# Minibinder variants against an L1 element protein

The target is the L1 transposable element RRM domain-containing protein from Pleurodeles waltl.

Target sequence: MDLKITDLTVASSAISADIAGFRETGNALDQQLTAVEDQVATLPDQETELRSLRAKDTNLEDRSCRDNVCFFGVPDHIEGSDIKTFLKSLLPDLFGIEFSPPPEFQRVHRIGPPHKATSDKPRPIIACFLRHEQARQVLSAAKTHGPGLPGRSRDKSSCGFLQTDK

Starting binder sequence: SPYDADRRRNRRILRRDRRLLDRLEREAARIARGGGTMADAQKLRADLRQAGRDFAAIGADLRRLSREAAA

In silico complex, binder last:
């Protein structure tokens, strides 16, 4: 048997072993790809559940606040990314109130999903005041200024921009 | 989703390289039967190295995607 044939036979055997190894790796990668696909498939469901839990938590916090005021008729998105700062600057000018200290809020957000907003019916803003007296000042000023101010409330219990808060 | 394009690309590469391995296995068998040269074997090993690089890249990408999905 000639040495050239023996060398080529050894090289071919090594190549066949390498191919077998790469097949095992490819099978392992296919299984790993399937596992990642399963992980990714649950992401939309988890996101939906997180969104629902956050909405429920926000609703529970709103119902527990006794100094809530709702502002109606404020055009959507006019507040930018910082709705608390927007309200802090808006309220003194709108109602003619000089706050001392400046208005402070525990929580401020739009009520409802963004896709429900229209130019004629913007989503209400609910603001939970840290200081009871500031909420009362706003509600009193709203009564004094009359129905020409932005917004009105259908719910009279814990939310009322133009109505007496109970 | 951002994962769908990445997933499809990885499956395409895996399928392509599995077909390549089938071709290389037939060539290796031909060489083993005395139907080739050492140059043929060297070319075959170069093609295997390319498949190995593809598998390493897919493995790294899948580890990254798994970390992102867990976050």
């Amino acid at each position: 048997m000639d040495l050239k044939i023996t060398d080529l036979t050894v090289a071919s055997s090594a190549i066949s072993a390498d191919i077998a190894g790469f097949r095992e790796t490819g099978n392992a990668l296919d299984q790993q790809l399937t596992a990642v696909e399963d992980q990714v498939a649950t992401l939309p469901d988890q996101e939906t559940e997180l969104r629902s839990l956050r909405a429920k938590d926000t609703n529970l916090e709103d119902r527990s606040c006794r100094d809530n005021v709702c502002f109606f008729g404020v055009p959507d998105h006019i507040e930018g990314s910082d709705i608390k700062t927007f309200l802090k600057s808006l309220l003194p000018d709108l109602f003619g109130i000089e706050f001392s200290p400046p208005p402070e809020f525990q929580r401020v957000h739009r009520i409802g999903p963004p896709h429900k907003a229209t130019s004629d019916k913007p989503r209400p803003i609910i603001a939970c005041f840290l200081r009871h007296e500031q909420a009362r000042q706003v509600l009193s000023a709203a009564k004094t200024h009359g129905p020409g101010l932005p917004g009105r409330s259908r719910d009279k219990s814990s939310c009322g921009f133009l109505q007496t808060d109970k | 989703s951002p994962y769908d394009a990445d997933r499809r690309r990885n499956r395409r590469i895996l399928r392509r390289d599995r077909r390549l391995l089938d071709r290389l296995e037939r060539e290796a068998a031909r060489i083993a039967r005395g139907g080739g040269t050492m140059a043929d074997a060297q070319k075959l090993r170069a093609d295997l190295r390319q498949a190995g690089r593809d598998f390493a890249a897919i493995g790294a990408d899948l580890r990254r995607l798994s970390r992102e999905a867990a976050a």

All structures and binding outcomes here are computed rather than measured.

## F55->S

After F55->S in helix 2, how well does the binder bind?

Prediction: Probably less well than its parent, the starting design, which is retained. F55 lies against target F22, T25, G26 and L29. The serine design cannot be placed reliably, but a small polar side chain presumably leaves this largely hydrophobic patch uncovered.

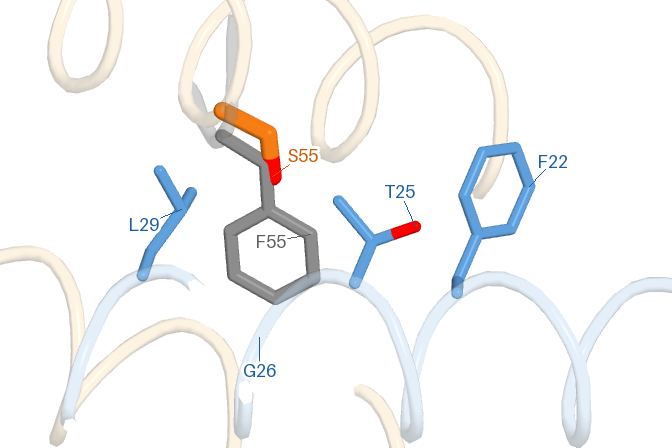
F55->S, with the old side chain gray, the new one orange, and target F22, T25, G26 and L29 blue. Here and below, any dashes link polar atoms that lie close in one sampled model; the discussion ignores those that don't recur across predictions.

## R11->K

True or false: with R11->K in helix 1, the design binds about as well as the parent?

Prediction: True, modelled binding is about equal. R11 forms salt bridges with target D30 and E37. Lysine keeps the E37 bridge and the contact with target L33, which apparently suffices. The parent keeps R11.

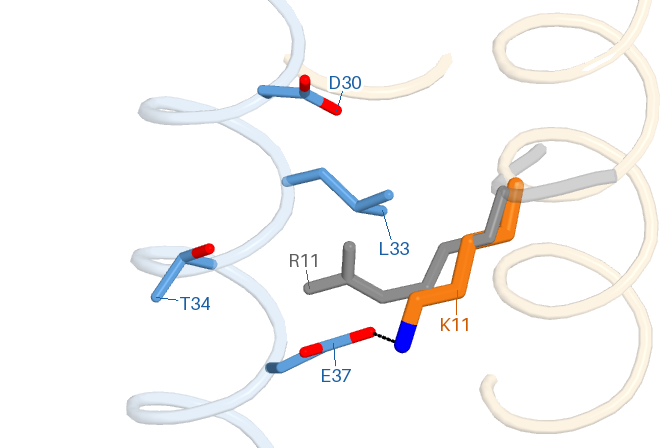
R11->K with target D30, L33, T34 and E37.

## A28->N

What verdict would you give A28->N in helix 1?

Prediction: Very favourable; computed binding rises greatly. Alanine only grazes the target. Asparagine hydrogen-bonds to target S12 and S16, including the S12 backbone, and rests against S12 and I15. Its amide can both donate and accept hydrogen bonds, which likely suits these serines. This design becomes the parent.

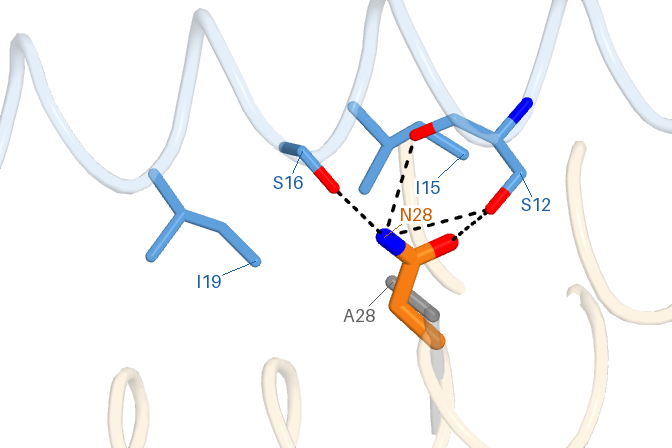
A28->N with target S12, I15, S16 and I19.

## N28->Y

Does N28->Y, at the same position, gain or lose affinity compared with the parent?

Prediction: It loses a great deal of predicted affinity. Tyrosine touches target S12, I15, S16 and I19 but makes none of asparagine's hydrogen bonds. Bulk seems a poor substitute for that polar fit, and N28 stays.

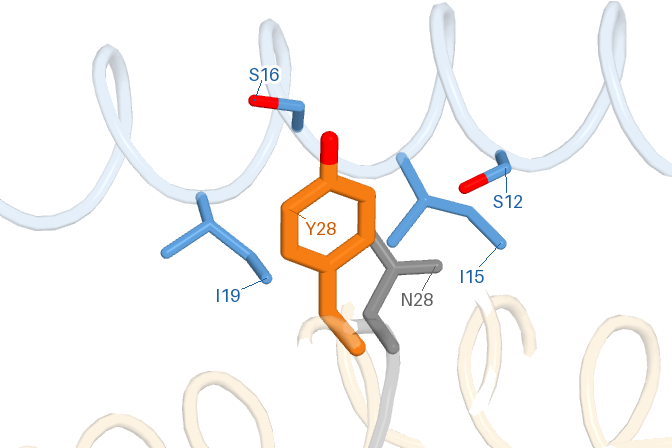
N28->Y with target S12, I15, S16 and I19.

## L14->P

Does L14->P in helix 1 weaken or strengthen the binder's grip?

Prediction: It is expected to weaken it severely. Leucine contacts target L29 and D30, while the proline design has no dependable bound model. Proline lacks a backbone amide hydrogen and probably disrupts the helix. L14 remains.

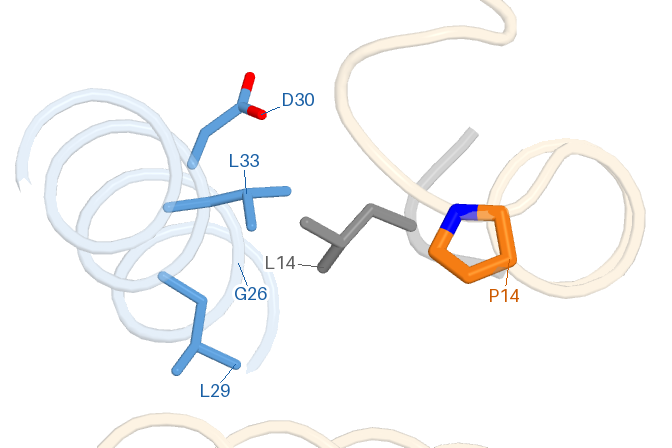
L14->P, overlaid on the parent's pose, with target G26, L29, D30 and L33.

## L48->V

What's the likely effect of L48->V in helix 2?

Prediction: Likely no real change. Valine keeps leucine's contacts with target I19 and F22 and adds D18, while contacts elsewhere come and go. Either hydrophobic side chain appears adequate, and L48 is kept.

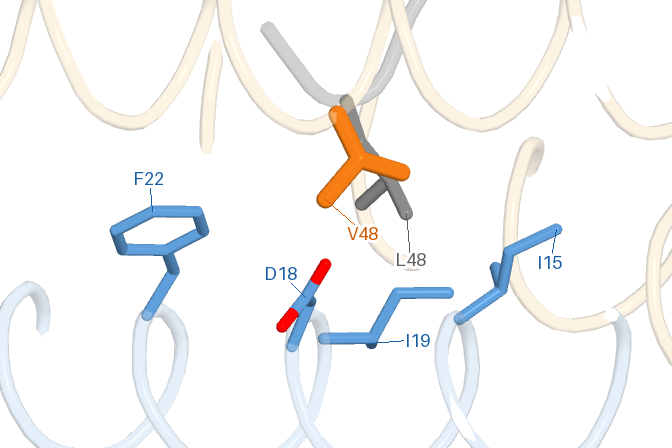
L48->V with target I15, D18, I19 and F22.

## Y3->W

After Y3->W, early in helix 1, how well does the binder bind?

Prediction: Probably about as well as before. Both aromatic side chains lean on target V40, and the larger one finds no additional partner. The parent is unchanged.

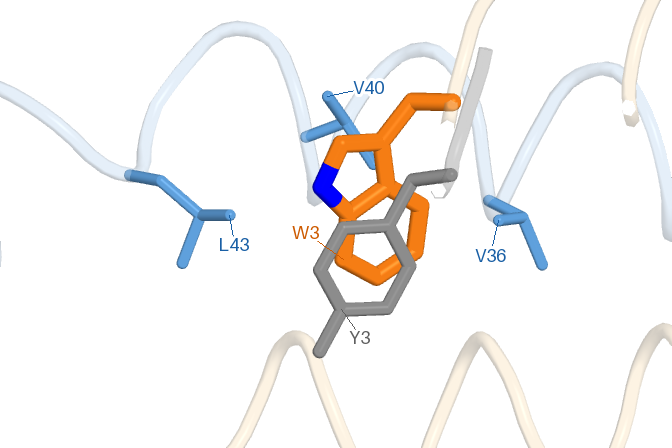
Y3->W with target V36, V40 and L43.

## R18->M

True or false: with R18->M in helix 1, the design binds about as well as the parent?

Prediction: False; it is predicted to bind better. In the parent, R18 only brushes target R23 and N27, whereas methionine settles against R23 and G26. A flexible, uncharged chain may fit better over glycine and beside a positive charge, though contacts elsewhere also shift. M18 is carried forward.

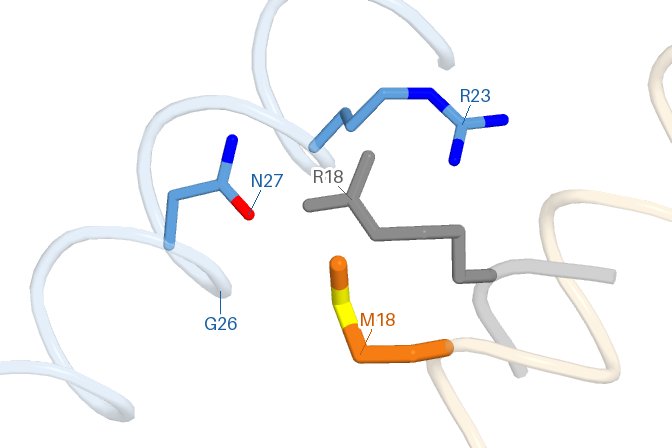
R18->M with target R23, G26 and N27.

## R7->L

What verdict would you give R7->L in helix 1?

Prediction: Favourable; modelled binding goes up. Leucine meets the same target residues as arginine, V36, E37 and V40, but probably suits the valines better. Binder Y3 also gains contact with target V40 and L43, and binder L62 with target V36. This design is the new parent.

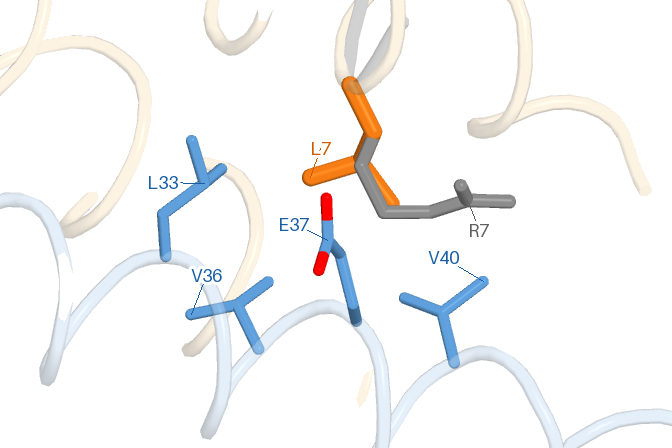
R7->L, with the earlier binder overlaid on the new pose, beside target L33, V36, E37 and V40.

## L65->I

Does L65->I in helix 2 gain or lose affinity compared with the parent?

Prediction: Neither; predicted affinity is conserved. Isoleucine sits against target V36, which leucine scarcely reaches, but binder L7 loses its own contact with that valine. The changes may cancel, and L65 stays.

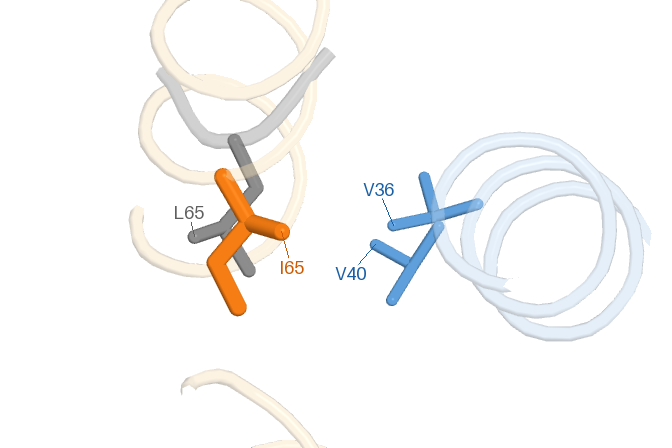
L65->I with target V36 and V40.

## A51->V

Does A51->V in helix 2 weaken or strengthen the binder's grip?

Prediction: Neither; the computed grip is essentially unchanged. Alanine has no consistent partner, while valine reaches target F22. Binder L21, L48 and F55 already contact that ring, so further cover may add little. The mutation is not kept.

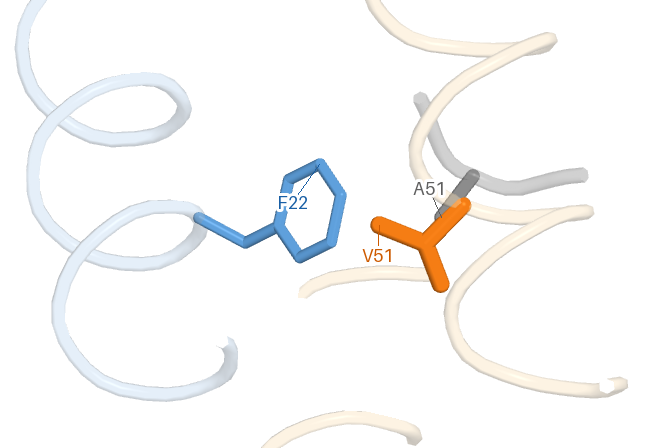
A51->V with target F22.

## L44->V

What's the likely effect of L44->V in helix 2?

Prediction: Likely no real change. Both residues touch target I15, suggesting that a shorter hydrophobic side chain can do the same job. The parent retains L44.

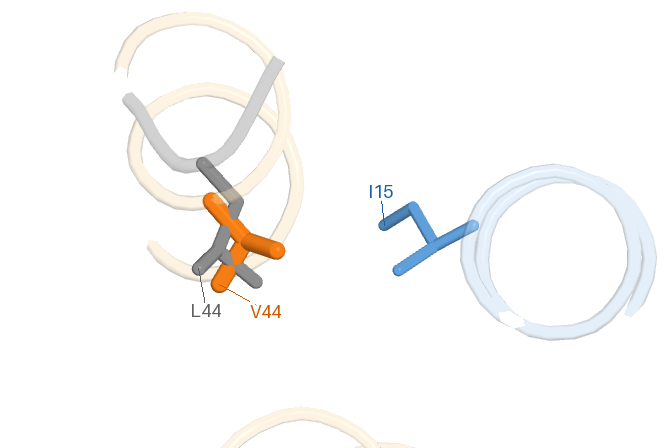
L44->V with target I15.

## M18->H

After M18->H in helix 1, how well does the binder bind?

Prediction: Probably about as well as before. Histidine keeps the contact with target G26 and trades packing against R23 for a hydrogen bond to D30, while binder L14 loses touch with target G26. The exchange appears even, and M18 remains.

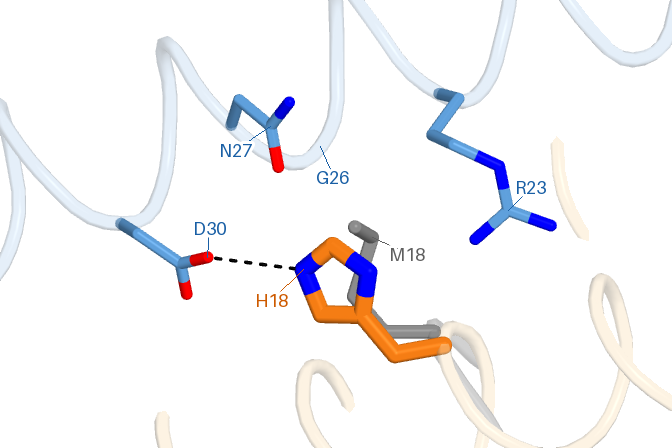
M18->H with target R23, G26, N27 and D30.

## A71->H

True or false: with A71->H at the binder's C-terminus, the design binds about as well as the parent?

Prediction: True, expected binding is about equal. Neither residue makes a lasting target contact from this loop position, which probably explains the result. A71 stays.

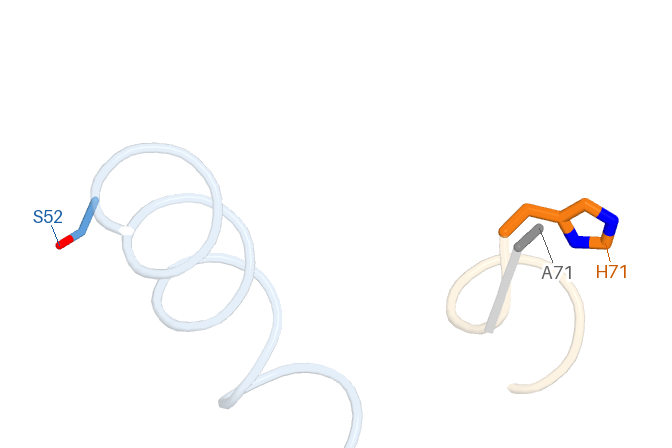
A71->H with target S52.

## R45->F

What verdict would you give R45->F in helix 2?

Prediction: Neutral; modelled binding is flat. Phenylalanine keeps arginine's contact with target I15 and adds A14, and binder L48 now also reaches target I15. The contacts do not explain why this extra packing brings no gain. R45 is retained.

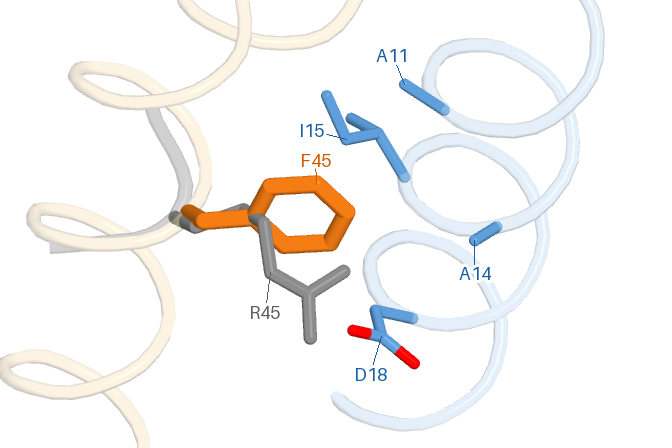
R45->F with target A11, A14, I15 and D18.

## R45->Q

Does R45->Q, at the same position, gain or lose affinity compared with the parent?

Prediction: Neither; computed affinity holds steady. Glutamine also lies against target I15, again joined by binder L48. Charged, aromatic and neutral polar residues fare alike here, suggesting a tolerant position. The parent is unchanged.

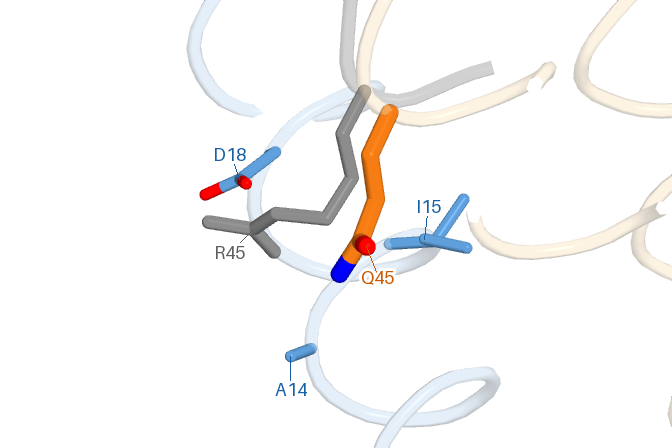
R45->Q with target A14, I15 and D18.

## L21->E

Does L21->E in helix 1 weaken or strengthen the binder's grip?

Prediction: It is expected to weaken it. Glutamate keeps leucine's contacts with target F22 and R23, adds I19, and forms both a salt bridge to R23 and a hydrogen bond to its backbone. Burying a charge beside hydrophobic residues may cost more than these bonds repay. L21 stays.

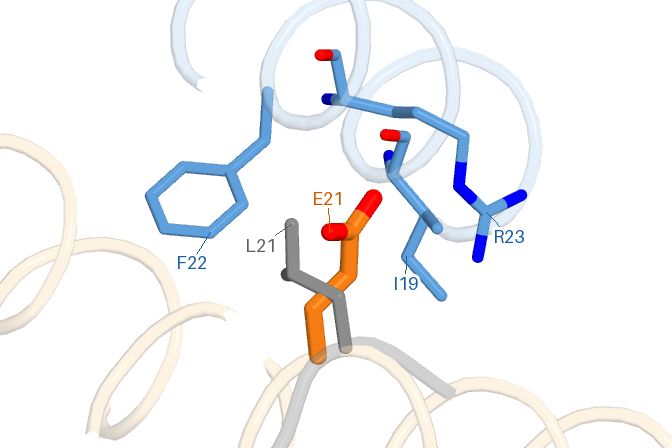
L21->E with target I19, F22 and R23.

## What the target wants from a binder

The best design overall carries A28->N, R18->M and R7->L, and is predicted to bind far better than the starting design.

Final binder sequence: SPYDADLRRNRRILRRDMRLLDRLERENARIARGGGTMADAQKLRADLRQAGRDFAAIGADLRRLSREAAA

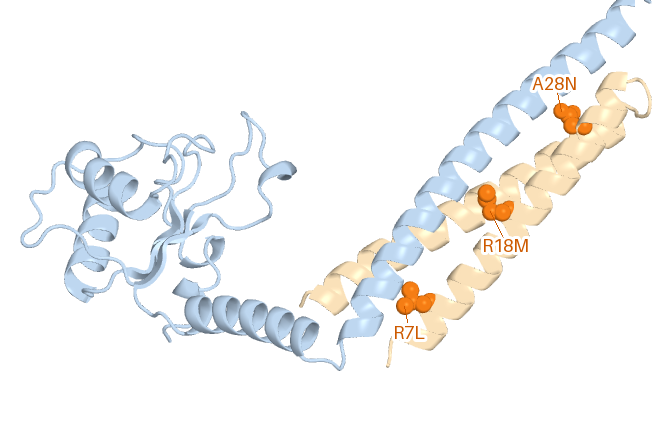
The whole final complex, with the target pale blue, the binder pale orange, and the side chains from A28->N, R18->M and R7->L as orange spheres.

The predictions favor two binder helices presenting a mostly hydrophobic face to the helical target. Binder L14, L21, L48 and F55 cover the central stretch around target I19, F22 and L29, and leucine is preferred to arginine at binder position 7, facing target V36 and V40. At binder position 18, methionine outperforms arginine, and histidine does about as well as methionine.

Polar residues are favored where they have matching partners, above all binder N28 against target S12 and S16. Arginine or lysine at binder position 11 pairs with target E37. Binder D22 and E25 form modelled salt bridges with target R23, though no mutation tests their value.

The predictions argue against serine at binder position 55, alanine or tyrosine at 28, proline at 14 and glutamate at 21. The mutations tried at binder positions 3, 44, 45, 48, 51, 65 and 71 make little difference, even when they add contacts.